Reshaping a minibinder against a Nocardia oxidase family protein

The target is a pyridoxamine 5'-phosphate oxidase family protein from Nocardia, possibly a single domain of it: MTGRFEGSQRKEILSATACWELLENHRLGRLATAADGRPDIIPVNYRAQDHTVYFKSAEGSKLAALTVNPQVAFEVDGMSENAAWSVVVHGTATVVQSFGEMAILDELGIEPWEKGAKYNYIAITADQVTGRRLSGVETV

The starting design is a 64-residue minibinder: SLSPSDKRLMGAELRRSIADEVRASDGSPEEKEAQFRAKLALFQEMFGFSDEEAEEMLEAFRAR

This is the structural model for those sequences.
Amino acid sequence: MTGRFEGSQRKEILSATACWELLENHRLGRLATAADGRPDIIPVNYRAQDHTVYFKSAEGSKLAALTVNPQVAFEVDGMSENAAWSVVVHGTATVVQSFGEMAILDELGIEPWEKGAKYNYIAITADQVTGRRLSGVETV
Amino acid sequence: SLSPSDKRLMGAELRRSIADEVRASDGSPEEKEAQFRAKLALFQEMFGFSDEEAEEMLEAFRAR
């Protein structure tokens, strides 16, 4: 049995600029957390701006994991007819405390993924961004 | 940044999330498998799971 991807496929390492362009042009991603050896994946509606990822989180659910371990991975991926790509941000998640920053974020129209009574803005400050594109992917 | 064990745990959860999205999408079973294989290959490189783990993940995807 040969590998899942035959040797005619091309792998490309994306530049940081290309990674941030992809992040800025998409709105749905996945936040990965790991607190006390308990991984969790949270889909988030997000906005990337100024090398920072922002999303809203309902109070009382996801914030506990971030308080224990604020180091996160944030992932966005997509497919075209002949290519798949993925971008991962490794970074630190913090609750936005500045009322001025909150006002700016309110104008971006970020919808929370889960309904809740009250929300916080979470900012992921990137420590590293990586991305890959796999071209020549067989879909059938 | 992330420890190797946190990376593996996050990778496993991301794999499950990707499988669920692919299953919910439009397309034939063959198209869905190809989509999952492409994403799995990207995730294998990023999260470092073995070729054996990747094959197990693909087999689990096919079984559902």
């Amino acid at each position: 049995m040969t590998g899942r991807f035959e040797g005619s496929q091309r792998k490309e390492i994306l530049s940081a600029t290309a990674c941030w362009e992809l992040l800025e042009n998409h709105r749905l991603g996945r936040l990965a957390t790991a607190a006390d050896g308990r991984p969790d994946i949270i889909p988030v509606n997000y906005r990337a701006q100024d090398h920072t990822v922002y999303f809203k989180s309902a109070e009382g659910s996801k914030l506990a994991a971030l308080t224990v371990n604020p180091q996160v991975a944030f992932e966005v991926d997509g497919m075209s007819e002949n290519a798949a790509w993925s971008v991962v941000v490794h970074g630190t998640a913090t609750v936005v405390q500045s009322f001025g920053e909150m006002a700016i974020l309110d104008e971006l129209g970020i919808e929370p993924w889960e309904k809740g009574a009250k929300y916080n803005y979470i900012a992921i400050t990137a420590d590293q961004v990586t991305g890959r594109r796999l071209s020549g992917v067989e879909t059938v | 940044s992330l420890s190797p064990s946190d990376k593996r745990l996050m990778g496993a959860e991301l794999r499950r999330s990707i499988a669920d999205e692919v299953r919910a999408s439009d397309g034939s079973p063959e198209e869905k498998e190809a989509q999952f294989r492409a994403k799995l290959a990207l995730f294998q490189e990023m999260f470092g799971f073995s070729d054996e783990e990747a094959e197990e993940m693909l087999e689990a995807f096919r079984a559902r």

The site is mostly beta strand, with loops at its margins. It mixes nonpolar target residues such as Ile41, Val88 and Leu134 with charged ones such as Arg30, Asp77 and Arg132. All structures and binding changes here are computed, and none has been measured. The starting design has no reliably predicted position on the target. Substitutions always refer to the binder.

Round 1 makes Val22Ile, Ala38Leu and Met46His, and is predicted to strengthen binding greatly. A defined complex appears. His46, on the binder's second helix, hydrogen bonds to target Ser86 and Thr130 and rests against Val87, Val88 and Gly131; its ring suits a patch that is part polar, part greasy. Leu38 grazes target Gln9 and Leu134, and Ile22 makes no lasting contact. His46 is the likeliest contributor, but is not tested alone. This becomes the working design.

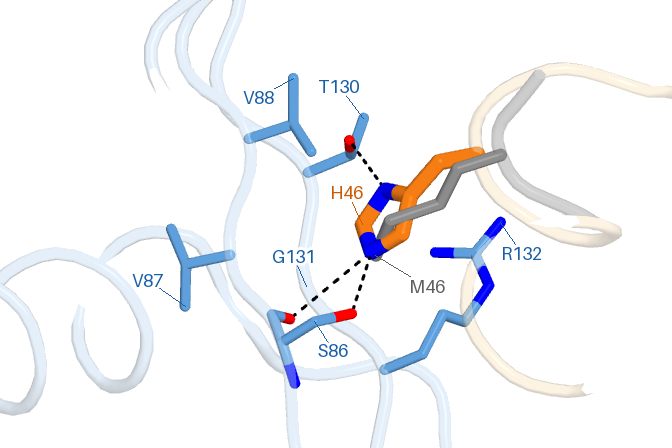
Met46His beside target Ser86, Val88 and Thr130, with the old side chain gray, the new one orange and target residues blue. The close-ups each come from a single predicted structure, whose polar contacts are dashed; only those that persist from model to model count as bonds in the text.

Round 2, Glu13Arg, is expected to reduce affinity sharply. Glu13, on the first helix, lies against target Pro39, Asp40 and Ile41, and with arginine the binder no longer docks convincingly. The longer, positive side chain may fit poorly despite the nearby aspartate.

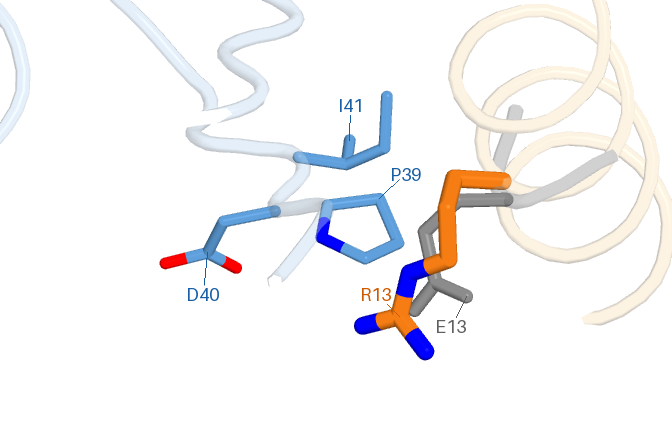
Glu13Arg with target Pro39, Asp40 and Ile41.

Round 3 combines Asp6Ile, Ile18Val and Phe47Gln, and predicted binding is essentially unchanged. Position 6 gives up its hydrogen bond to target Asn69, position 18 draws back from Arg30, and position 47 leaves Val88. Elsewhere some contacts fade, while binder Leu38 reaches target Met79 and binder Glu45 reaches target Lys11. The lost contacts may be dispensable, or offset by the gains. The working design stays.

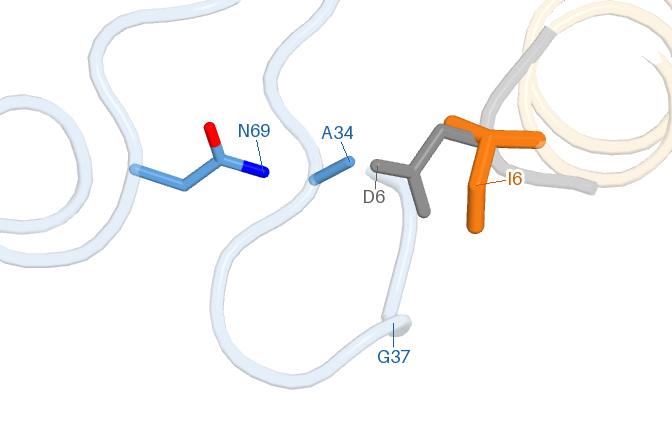
Asp6Ile with target Ala34, Gly37 and Asn69.

Round 4, with Glu21Gln, Lys39Ser and Leu42Met, scores far below the working design. Binder Glu21 and Lys39 form salt bridges to target Arg30 and Asp77 respectively, while Leu42 nestles among target Ala84, Trp85, Ser86, Arg132 and Leu134. With both charges removed and the leucine reshaped, no dependable complex remains, and any of these could be responsible.

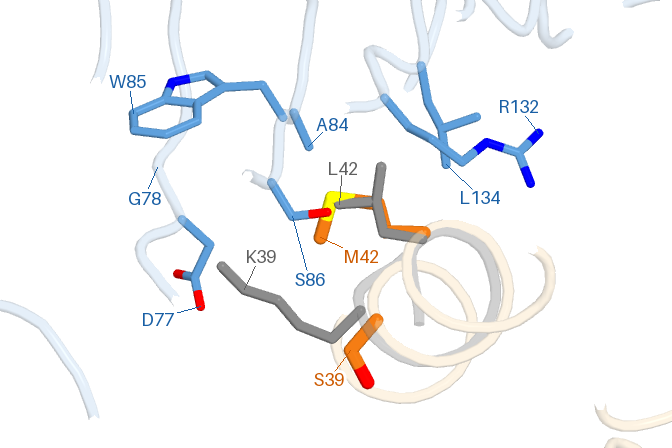
Leu42Met and Lys39Ser with target Asp77, Trp85 and Leu134.

Round 5 pairs Asp6Leu with Leu42Gln and gives a much poorer predicted binder. Its placement becomes uncertain. Since position 6 accepted a hydrophobic residue in round 3, I suspect Gln42, which brings a polar amide to the patch around target Ala84 and Leu134.

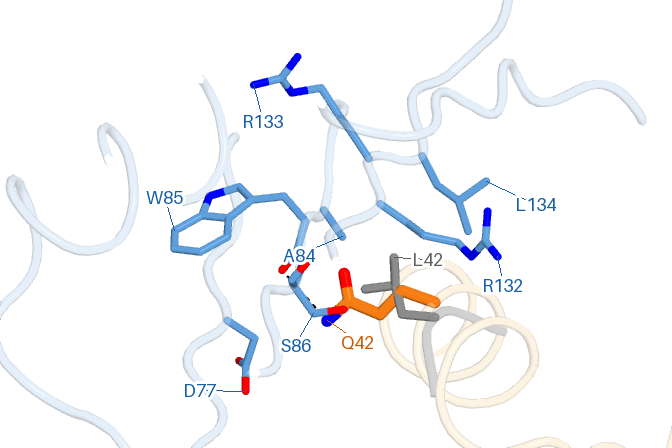
Leu42Gln with target Ala84, Trp85 and Leu134.

Round 6 introduces Leu9Val and Phe43Leu, which are expected to enhance affinity substantially. Val9 keeps the contact with target Pro39 but drops Gly37, and Leu43 only brushes target Glu75, where the phenylalanine pressed against it. Smaller side chains may let the helices seat better, even though binder Lys39 now approaches the likewise positive target Arg30. Both are carried forward, and the credit cannot be divided.

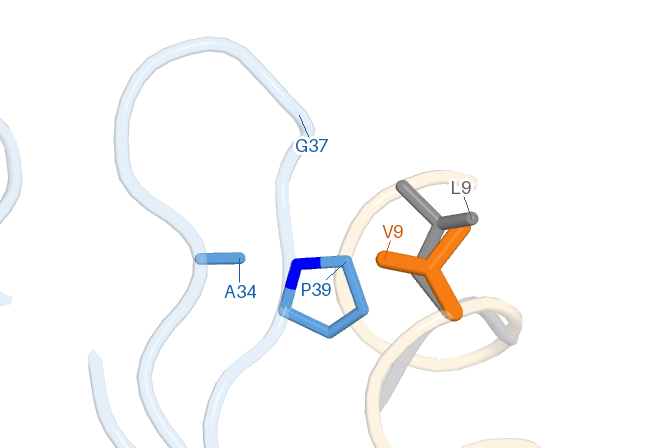
Leu9Val with target Ala34, Gly37 and Pro39.

In round 7, Ser1His, Glu13Ile and Glu21Trp are predicted to weaken binding severely. The binder loses its defined position. Ser1 bonds to target Gln71 through backbone, so its side chain may matter less than replacing Glu13 beside target Pro39 and Ile41, or breaking the salt bridge to Arg30.

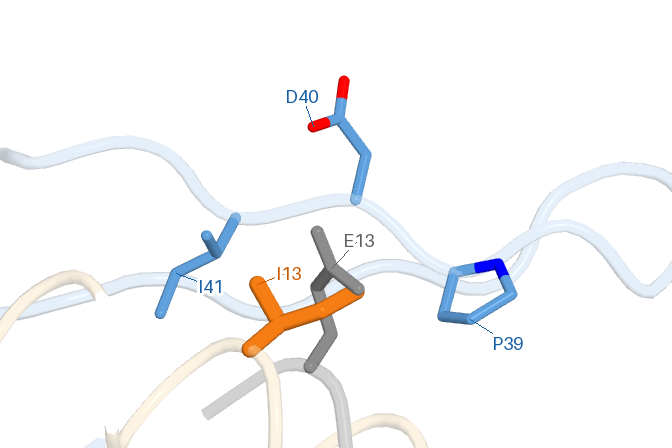
Glu13Ile with target Pro39, Asp40 and Ile41.

Round 8 makes Glu21Gln, Leu42Ile and His46Met, and is expected to hurt badly. No convincing arrangement survives. Methionine cannot reproduce the histidine's hydrogen bonds to target Ser86 and Thr130, but the missing charge at 21 and altered branching at 42 confound the result.

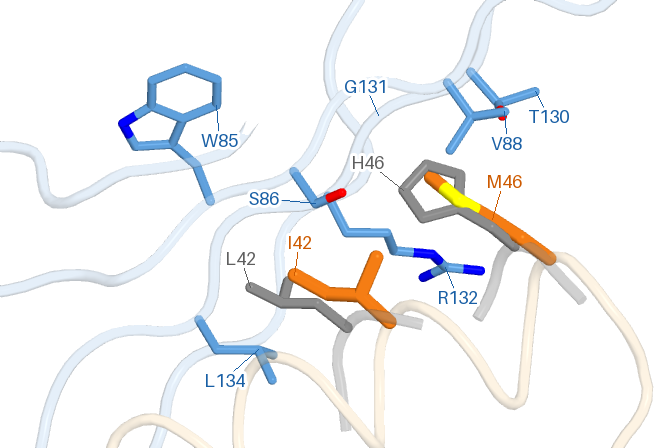
His46Met and Leu42Ile with target Ser86, Thr130 and Leu134.

Round 9, with Leu2Val, Ala41Gly and His46Phe, scores far lower, and the complex is again unresolved. Phenylalanine keeps a ring at 46 but lacks nitrogens for hydrogen bonding. Glycine may also loosen the second helix near target Leu134, and valine shortens the side chain that meets target Gln71 and His90.

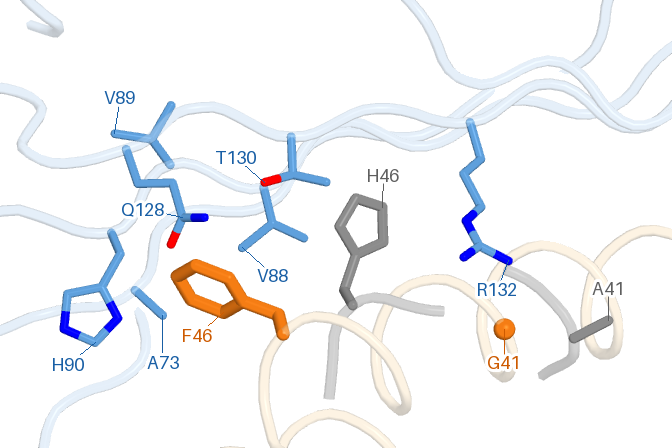
His46Phe and Ala41Gly with target Val88, Thr130 and Arg132.

Round 10, Val9Met, is expected to reduce affinity markedly. Methionine touches target Gly37 as well as Pro39, much as the original leucine did, and binder Phe47 gains target His90. The added contacts do not explain the loss, though a compact side chain may simply sit better against this loop.

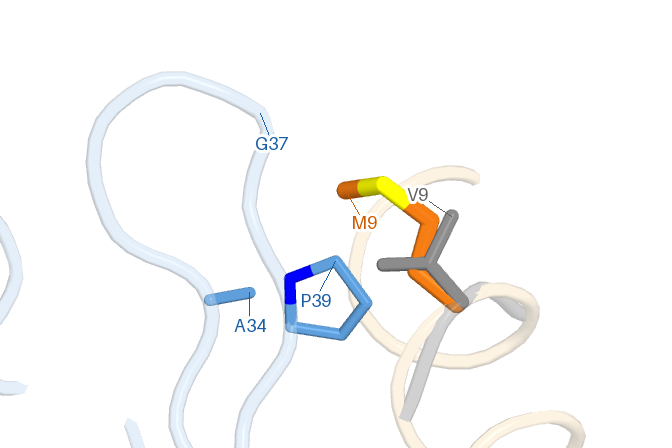
Val9Met with target Ala34, Gly37 and Pro39.

Round 11, Leu38Ile, is predicted to strengthen binding. Leucine only skims target Gln9, Met79 and Leu134, whereas isoleucine settles against Met79 and the loop residues Val137 and Thr139. Moving the branch closer to the backbone apparently gives a better hydrophobic fit. Ile38 joins the working design.

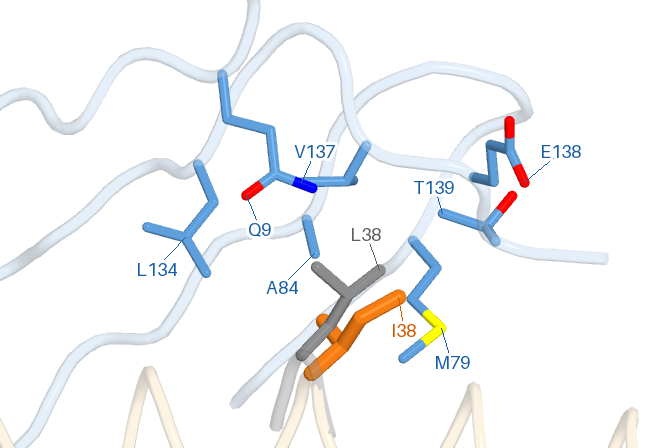
Leu38Ile with target Met79, Leu134, Val137 and Thr139.

Round 12 makes Glu21Gln alone and yields a much poorer predicted binder. The salt bridge to target Arg30 becomes a neutral hydrogen bond. Glutamine is nearly the same shape as glutamate, so the charge itself seems to matter, and its removal probably contributed in rounds 4, 7 and 8.

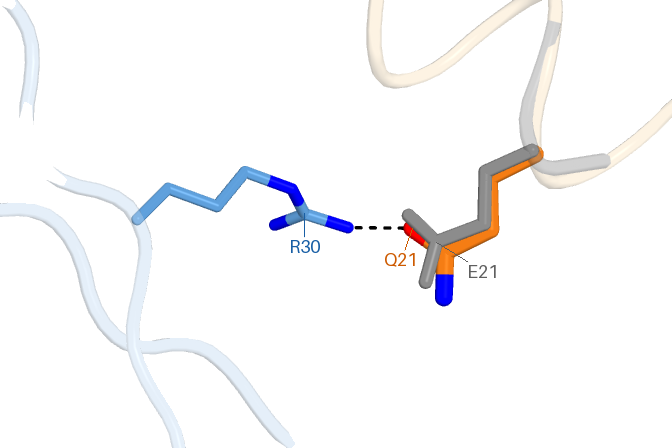
Glu21Gln with target Arg30.

Round 13, Leu14Phe, scores below the working design. Leu14, on the first helix, fits among target Arg30, Ile41 and Glu75. The ring keeps those neighbors and adds Ala32 and Ala73, but perhaps crowds a space that leucine already fills.

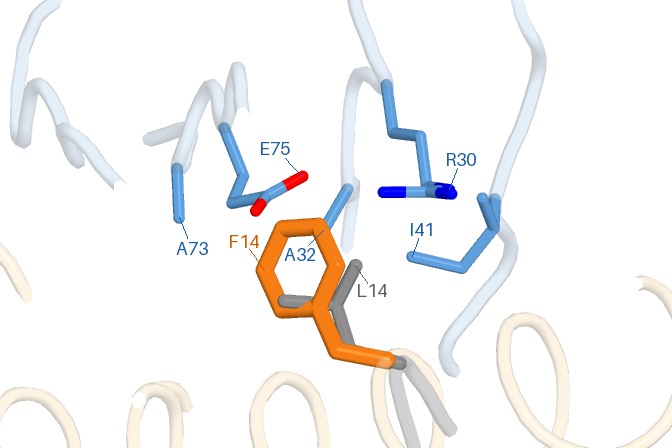
Leu14Phe with target Arg30, Ala32, Ile41, Ala73 and Glu75.

Round 14 brings together Glu21Leu, Ile38Leu and Leu43His, and is expected to hurt greatly. The docking becomes unreliable. The Arg30 salt bridge is removed and the gain at 38 reversed, so little can be concluded about histidine near target Glu75.

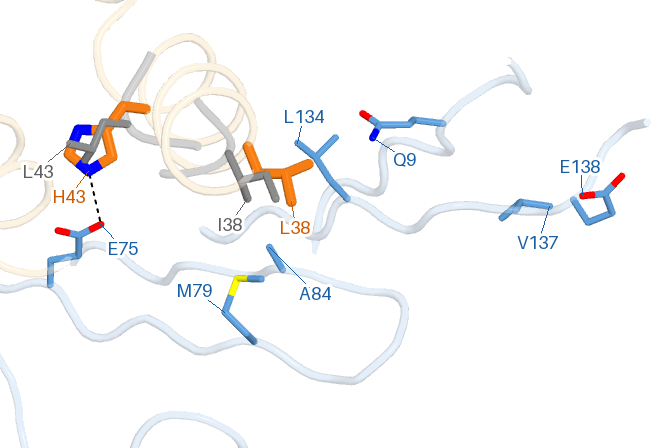
Ile38Leu and Leu43His with target Glu75, Met79 and Leu134.

In round 15, Asp6Gln and Lys39Pro are predicted to weaken binding drastically, leaving no settled complex. Proline is the stronger suspect, since it removes the salt bridge to target Asp77 and the contact with Met79, and tends to disrupt helices.

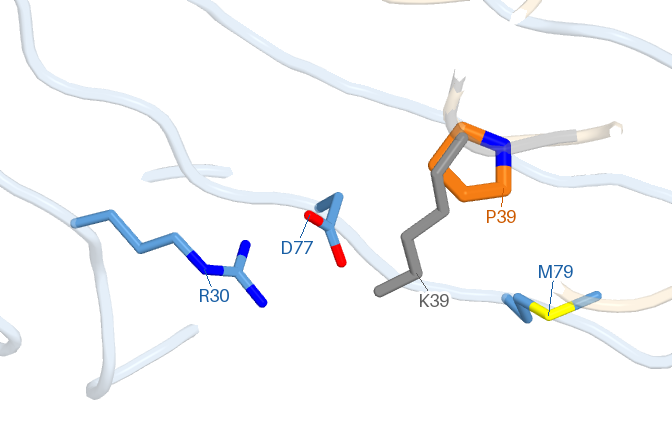
Lys39Pro with target Arg30, Asp77 and Met79.

Round 16, with Leu14Met and Ile38Thr, is expected to reduce affinity. Met14 keeps leucine's neighbors, but Thr38 loses target Met79, Val137 and Thr139 and just brushes Ala84 and Leu134, while binder Phe47 picks up target Ala73. Threonine branches like isoleucine, so hydrophobic bulk probably matters too, although Met14 may share the blame.

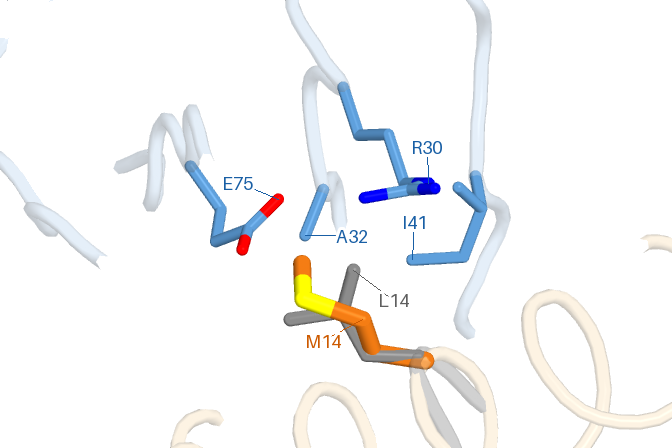
Leu14Met with target Arg30, Ile41 and Glu75.

Round 17 makes Leu2Ile, Glu21Arg and Glu45Asn, and scores far below the working design. No trustworthy placement emerges. Arg21 would face the like charge of target Arg30, and Asn45 gives up salt bridges to target Lys11 and Arg132. Those changes probably outweigh the reshaped contact between position 2 and target His90.

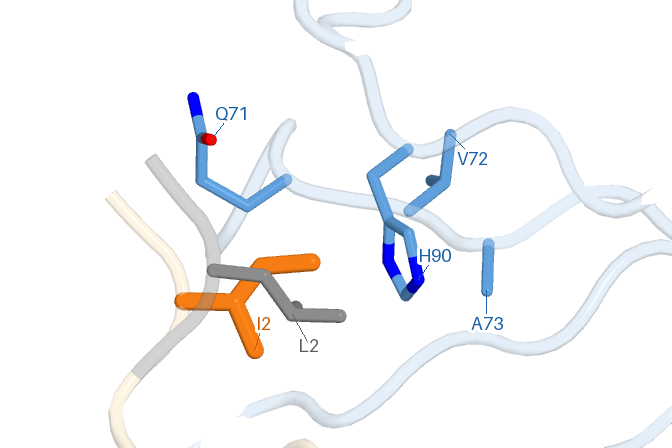
Leu2Ile with target Gln71 and His90.

Round 18, with Ser1Thr, Glu21Tyr and Leu42Gln, gives a far poorer predicted binder, again without a defined complex. Tyrosine lacks the charge to pair with target Arg30, and glutamine once more replaces the leucine beside target Leu134.

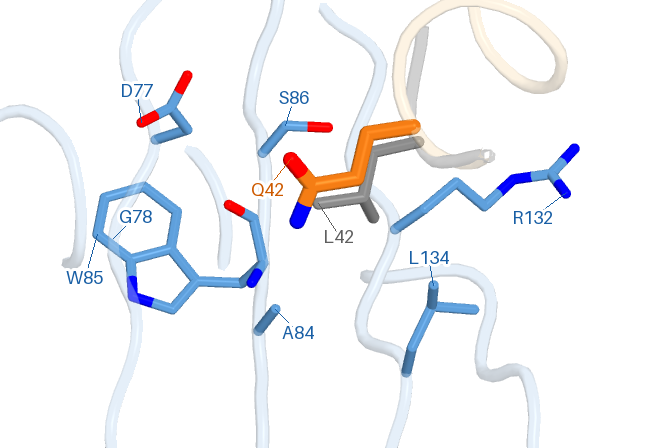
Leu42Gln, laid onto the earlier design's pose, with target Ala84, Trp85 and Leu134.

The best design is the one from round 11, carrying Leu9Val, Val22Ile, Ala38Ile, Phe43Leu and Met46His. It scores far above the start and has a confidently predicted interface: SLSPSDKRVMGAELRRSIADEIRASDGSPEEKEAQFRIKLALLQEHFGFSDEEAEEMLEAFRAR

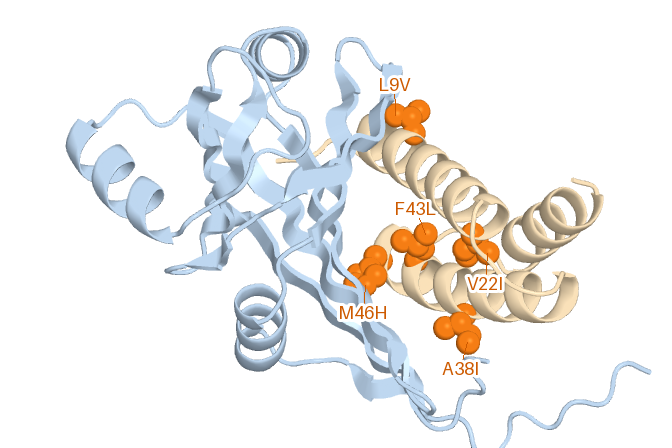
The final complex, with the target pale blue, the binder pale orange and side chains that differ from the start as orange spheres.

On the binder's first helix, the predictions favor a negative charge at 21 for target Arg30, compact valine at 9 against target Pro39, glutamate over arginine at 13, and leucine at 14 beside target Ile41. On the second, they favor isoleucine at 38 against target Met79 and Val137. They also support leucine at 42 near target Leu134, histidine at 46 for target Ser86 and Thr130, lysine at 39 for target Asp77, glutamate at 45 for target Lys11 and Arg132, and leucine at 43, though these were only changed in combination. Avoid removing the paired charges, putting polar residues on the hydrophobic patches, or introducing helix breakers. Extra bulk at 9 or 14 touches more of the target yet lowers predicted affinity.